Client: My target is the PqqD family protein from Tyzzerella sp. An114: MGRYDKGVCGVKIKEGFFLHEMGNDNVVITAGDAAEIFTGMLRLNDTGVFLWKLLENNPTLDYIIDAFVDEYDVDREIAKEDVLKYIDILRSVGGLEE

My starting nanobody is: QVQLVESGGGLVQAGGSLRLSCAASGRTSSIESMGWFRQAPGKEREFVAAIVFILDIEYYADSVKGRFTISRDNAKNTVYLQMNSLKPEDTAVYYCAAKVGVLNPLRPEAYDYWGQGTQVTVSS

Modelled complex:
Amino acid sequence: MGRYDKGVCGVKIKEGFFLHEMGNDNVVITAGDAAEIFTGMLRLNDTGVFLWKLLENNPTLDYIIDAFVDEYDVDREIAKEDVLKYIDILRSVGGLEE
Amino acid sequence: QVQLVESGGGLVQAGGSLRLSCAASGRTSSIESMGWFRQAPGKEREFVAAIVFILDIEYYADSVKGRFTISRDNAKNTVYLQMNSLKPEDTAVYYCAAKVGVLNPLRPEAYDYWGQGTQVTVSS
Repeated sequence: MGRYDKGVCGVKIKEGFFLHEMGNDNVVITAGDAAEIFTGMLRLNDTGVFLWKLLENNPTLDYIIDAFVDEYDVDREIAKEDVLKYIDILRSVGGLEE
Repeated sequence: QVQLVESGGGLVQAGGSLRLSCAASGRTSSIESMGWFRQAPGKEREFVAAIVFILDIEYYADSVKGRFTISRDNAKNTVYLQMNSLKPEDTAVYYCAAKVGVLNPLRPEAYDYWGQGTQVTVSS
């Protein structure tokens, strides 16, 4: 009997995408097979780093939004919009497991 | 509805620096990202760098990473491209582009508005 996966789906960073933090420079780079998917570089501010580190734990969307609200004390609808856009950015460079 | 004006291009020796500016005017409040593309003679227009405003996420093509930096000034609706360690291969017309939606900022087809371009020539 297959698992019915509604409501437990997590968002997962694709293997081979790594956050490299170096002083004031927070960059996402690729290695291995992932370097054939994305050859450029993303540079993240502190908020992007916060969201990236949440994503490393394969969270649900609601978990990410709630953590963002708790960390930055912002309206949940604003947080949801920002989180969804961040996820779309990562998806656009092939950085998410689909 | 949105007008983009590039400036700062010119002739520079290899190893030198230039700073490009792109000023946006008109209905700029709906712009969600701005970027730079370039086109050398006989080549396809290629992505250089972009910034997404919501989280200030910066994108860089592999060919310019570590050498070029994109930034913006919200008060002036202006985006800058600081180009350091320039190489003859960077010679091209540089175009500013602006995007209203959240779609992939790496593709030129995703951009709604374009500037006229500014020539950058890097001599050896």

How does it sit?

Consultant: All structures and binding changes here are computed, not measured. Numbering runs sequentially along each chain. The binder's CDR2 and adjoining framework pair backbone to backbone with the target strand at M41 and R43, while CDR2 side chains cover the helix spanning D82 to V93. CDR1 reaches target K85, and CDR3 meets target S92 and F38. This design is our first reference.

Client: In the model, do D56M and Y59P together tighten or loosen the complex?

Consultant: They loosen it greatly, leaving no reliable pose. In CDR2, D56 only grazes target R43, but Y59 rests against target L42, I89 and V93. Proline removes that aromatic ring and could distort the paired backbone, though the two changes aren't separated.

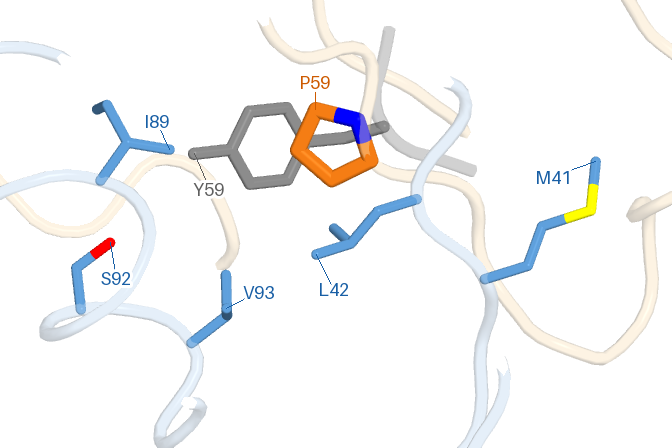
Y59P near target L42, I89 and V93, with the old side chain gray, the new one orange and target residues blue. The close-ups each come from a single predicted structure, whose polar contacts are dashed; the discussion ignores those that don't recur across predictions.

Client: Say whether V52R raises predicted binding.

Consultant: It doesn't; it lowers it sharply. V52 in CDR2 touches target I89, and with arginine the model cannot settle on a placement. A long, charged side chain probably fits poorly in this hydrophobic spot.

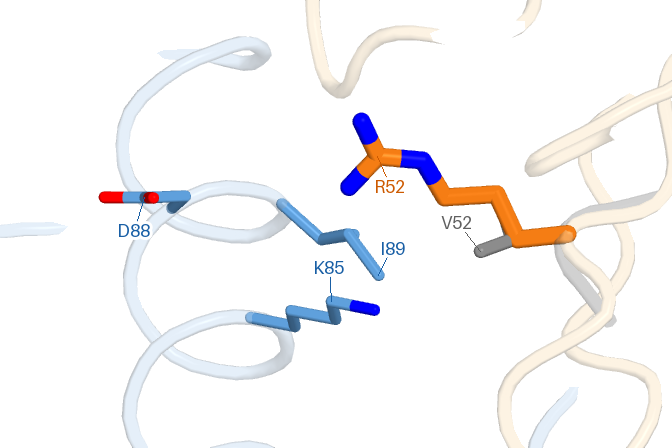
V52R, laid onto the reference pose, near target K85, D88 and I89.

Client: Could you help me understand how I54V affects recognition?

Consultant: Predicted recognition improves, and this becomes the reference. Both side chains at this CDR2 position lie against target D82 and K85. Valine is one carbon smaller and may fit more easily, but the contacts don't explain the gain.

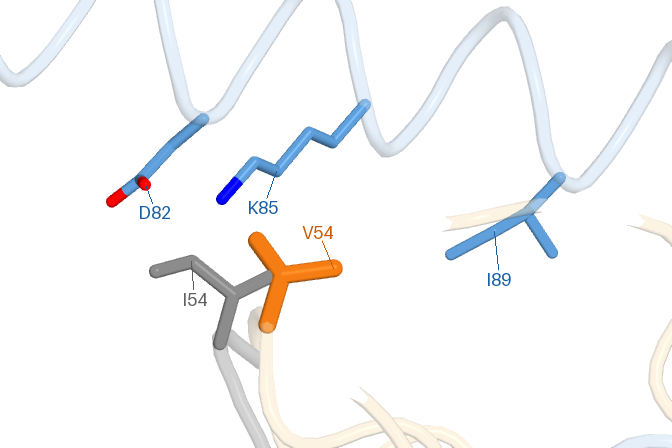
I54V beside target D82, K85 and I89.

Client: Before I order Y59H, does it hurt binding?

Consultant: Yes, predicted binding suffers badly, and the pose becomes uncertain. Histidine keeps a ring, but a smaller, more polar one, which likely covers the greasy target patch of L42, I89 and V93 poorly.

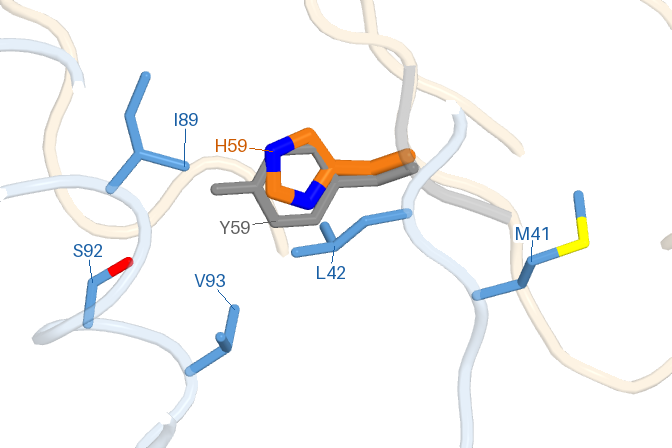
Y59H near target L42, I89 and V93.

Client: Is the variant with L55Q and Y59R worth pursuing?

Consultant: No, it is predicted to bind far worse, with no dependable pose. L55 in CDR2 nestles against target T47 and Y86 and makes a backbone hydrogen bond to N45. Both changes put polar groups where the reference has hydrophobic packing, so either could be responsible.

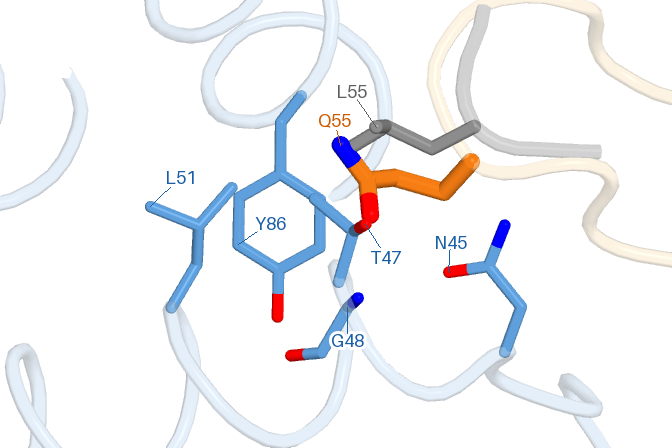
L55Q near target N45, T47 and Y86.

Client: Say we engineer in P105N. Gain, loss or no real change?

Consultant: A large predicted loss. P105 in CDR3 merely brushes target S92, so contacts hardly explain why the variant finds no convincing placement. Proline's rigidity may hold the loop in shape.

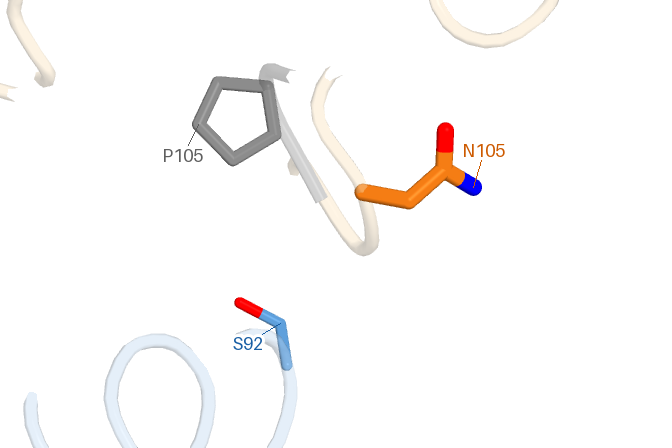
P105N, laid onto the reference pose, near target S92.

Client: Does E32K tighten or loosen the modelled complex?

Consultant: It loosens it severely, and the pose is no longer trustworthy. E32 in CDR1 forms a salt bridge with target K85, which lysine would remove while bringing like charges together.

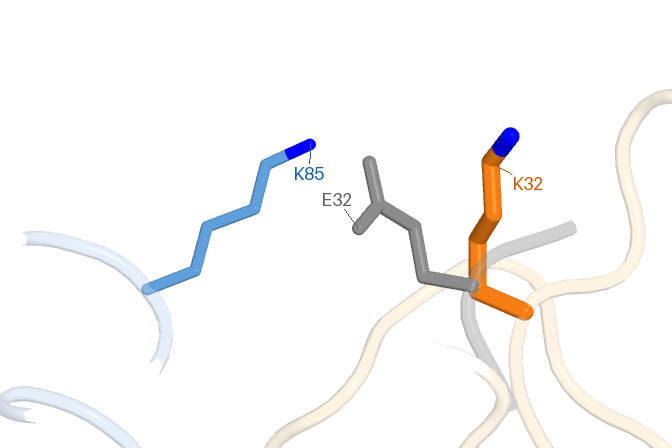
E32K opposite target K85.

Client: Tell me whether E58R raises binding.

Consultant: It doesn't; predicted binding falls steeply, with no clear docking arrangement. E58 in CDR2 holds target R43 through backbone pairing, packing and a salt bridge. Arginine presumably turns that charge attraction into repulsion.

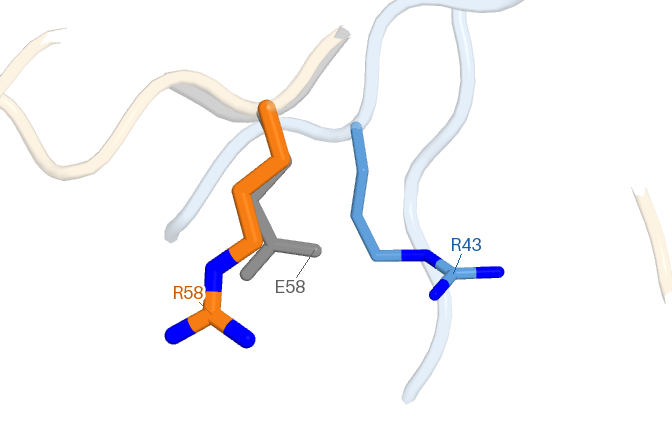
E58R opposite target R43.

Client: What does D56Q do to recognition?

Consultant: It looks essentially the same in the model, so the reference keeps D56. Either residue only skims target R43 and N45, suggesting the charge matters little here. Elsewhere, binder L103 gains packing on target D88, while binder N104 loses its packing on target S92.

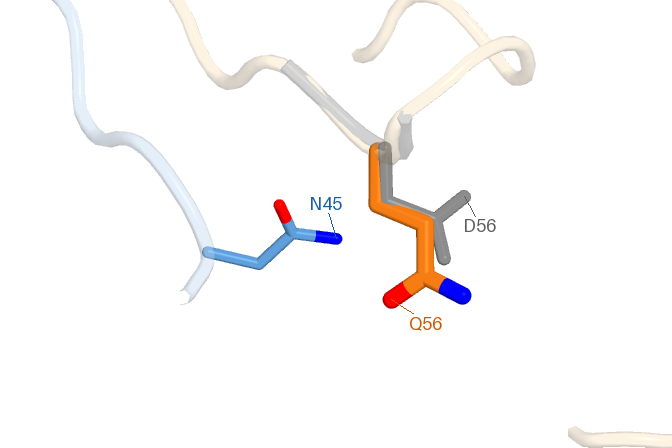
D56Q near target N45.

Client: Before E32T goes on the order sheet, does it hurt binding?

Consultant: Yes, the prediction is far worse, and no firm pose emerges. Threonine is short and neutral, so it cannot form the salt bridge to target K85. Alongside E32K, this suggests that losing the attraction is costly even without repulsion.

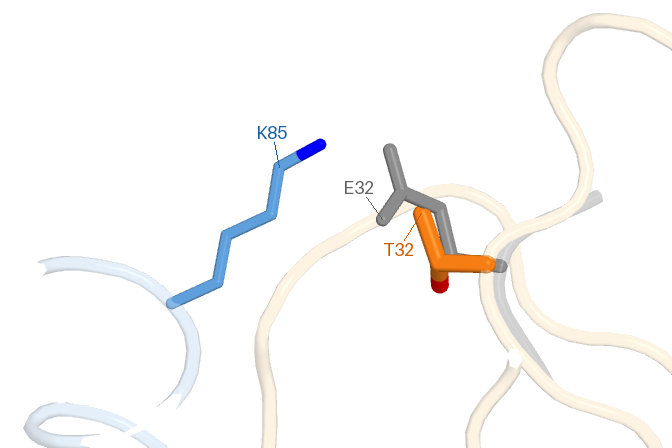
E32T opposite target K85.

Client: Is N104D worth pursuing for binding?

Consultant: Yes, it is predicted to bind better and becomes the reference. In CDR3, N104 touches target S92 and hydrogen bonds to its backbone, whereas aspartate makes no lasting contact in this candidate. Binder L103 gains packing on target D88 and I89, and binder V52 loses I89. The benefit may come indirectly, from the loop resettling.

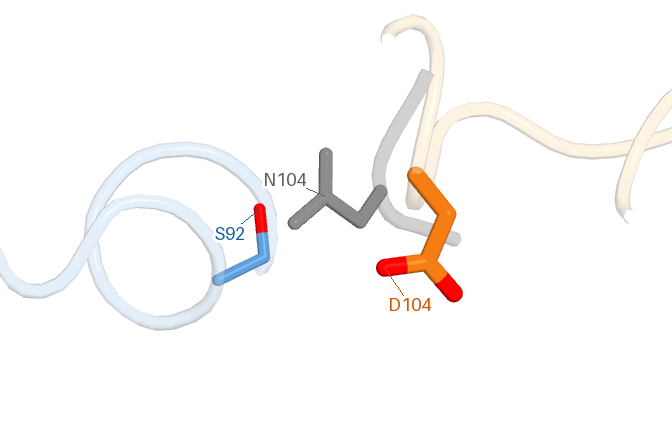
N104D near target S92.

Client: Suppose we make Y59F. Gain, loss or no real change?

Consultant: A predicted gain, and we carry it forward. In the current reference, tyrosine meets target F38, L42 and V93; phenylalanine keeps these and adds I89. Binder V52 also regains target I89, while binder L103 loses it. Dropping the hydroxyl but keeping the ring probably suits this nonpolar patch.

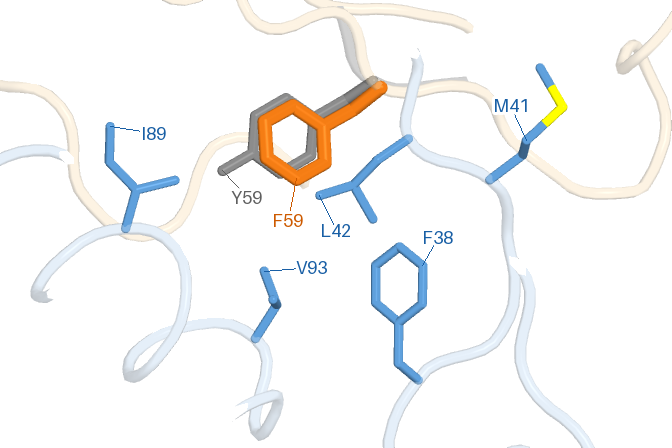
Y59F among target F38, L42, I89 and V93.

Client: In the model, does L55N tighten or loosen the complex?

Consultant: It loosens it greatly. The backbone hydrogen bond to target N45 survives, but the packing on target T47 and Y86 disappears. Binder V102 also loses target K85, though binder L106 picks up V93. Asparagine is close to leucine in size, so hydrophobic character seems to matter.

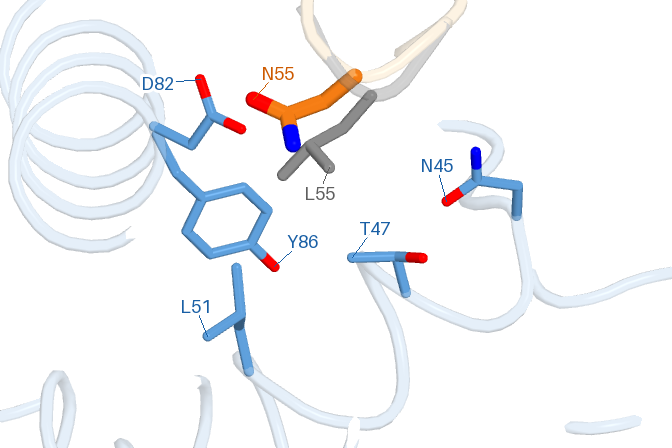
L55N near target N45, T47 and Y86.

Client: Say whether E58L with F59Y raises binding.

Consultant: It doesn't; predicted binding drops a long way. Leucine keeps the backbone pairing and packing with target R43 but forfeits the salt bridge. Tyrosine loses target F38 and has already fared worse than phenylalanine, so both changes may contribute.

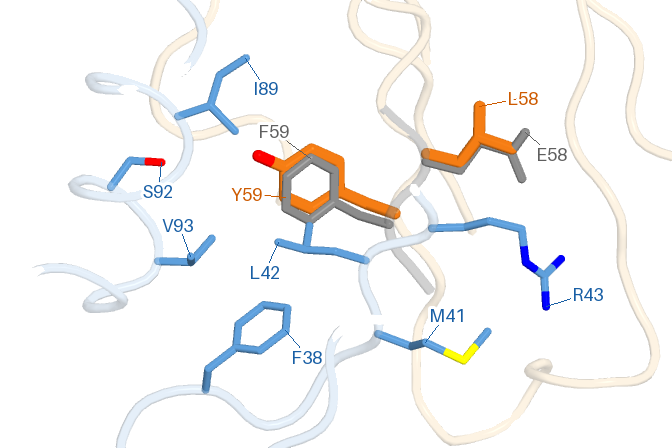
F59Y and E58L near target F38, L42, R43, I89 and V93.

Client: How do L103T and L106M together affect recognition?

Consultant: Predicted recognition improves, and both join the reference. In CDR3, position 103 still meets target D88 and S92, and 106 still meets F38, while binder I57 loses target I89. Threonine may suit its polar neighbours, and flexible methionine the aromatic ring, but the contacts don't account for the gain or single out either change.

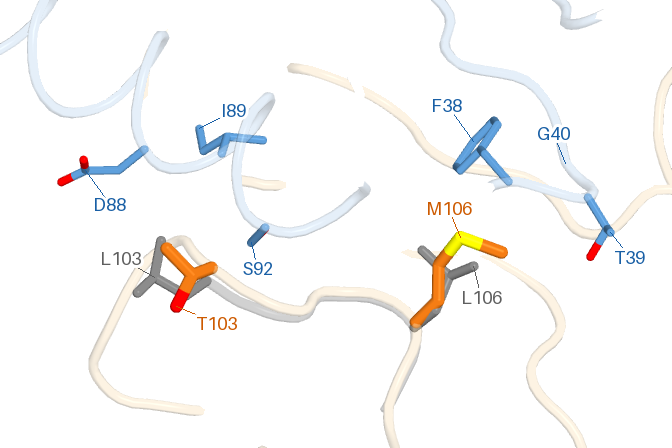
L103T and L106M near target D88, S92 and F38.

Client: Before I order T103S, does it hurt binding?

Consultant: No, it is essentially neutral in the prediction, and the reference keeps threonine. Without the methyl group, packing on target D88 and S92 fades to a light touch, so that packing appears to contribute little.

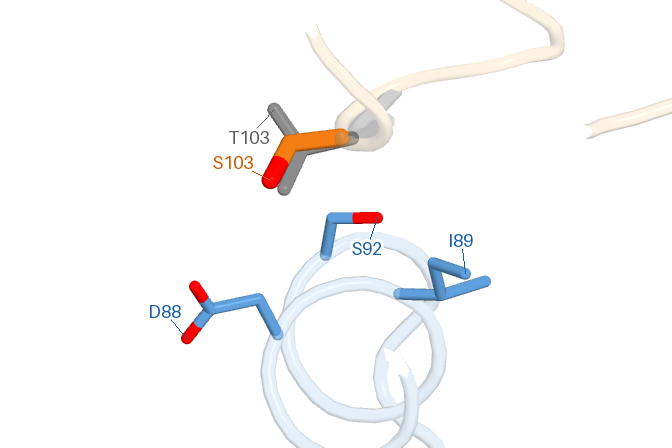
T103S near target D88, I89 and S92.

Client: Is the I57K variant worth pursuing?

Consultant: No, predicted binding is much weaker, with no credible pose. I57 in CDR2 tucks against target L44 and Y86, where lysine would likely bury a charge among hydrophobic groups.

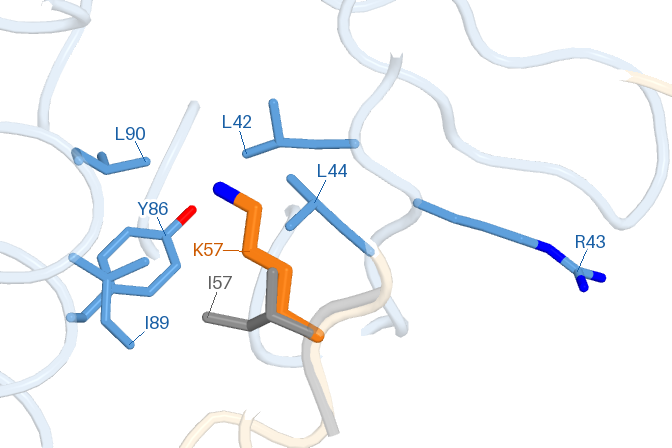
I57K, laid onto the reference pose, near target L44, Y86 and I89.

Client: Which design comes out best overall?

Consultant: The one carrying I54V, Y59F, L103T, N104D and L106M. It is predicted to bind far better than the start, with a confidently modelled interface in which binder D104 does make a backbone hydrogen bond to target S92. Its sequence is: QVQLVESGGGLVQAGGSLRLSCAASGRTSSIESMGWFRQAPGKEREFVAAIVFVLDIEFYADSVKGRFTISRDNAKNTVYLQMNSLKPEDTAVYYCAAKVGVTDPMRPEAYDYWGQGTQVTVSS

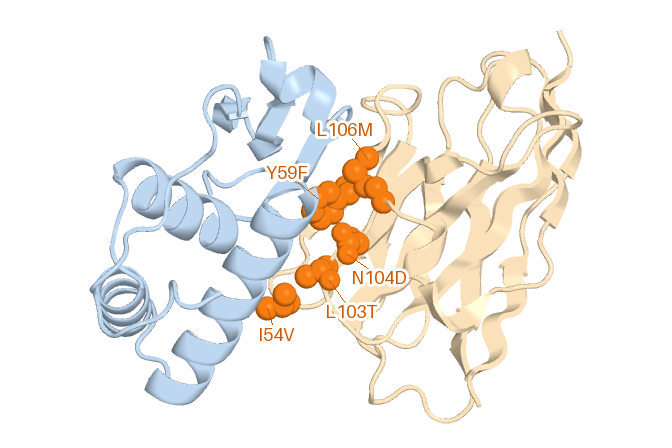
The final complex, with the target pale blue, the binder pale orange and side chains that differ from the start as orange spheres.

Client: So what does this target want from a binder?

Consultant: The predictions favor a hydrophobic CDR2 flanked by acidic residues. That means binder F59 on target F38, L42, I89 and V93, I57 on L44 and Y86, L55 on T47 and Y86, and compact valines at 52 and 54 against the helix. Binder E32 and E58 supply salt bridges to target K85 and R43, while the backbones of binder E58 and Y60 pair with the target strand.

In CDR3, they favor proline at 105, aspartate at 104, and threonine or serine at 103 alongside methionine at 106. Binder position 56 takes aspartate or glutamine about equally well. They argue against polar or charged replacements in the hydrophobic core, giving up either glutamate's charge, and replacing the CDR3 proline.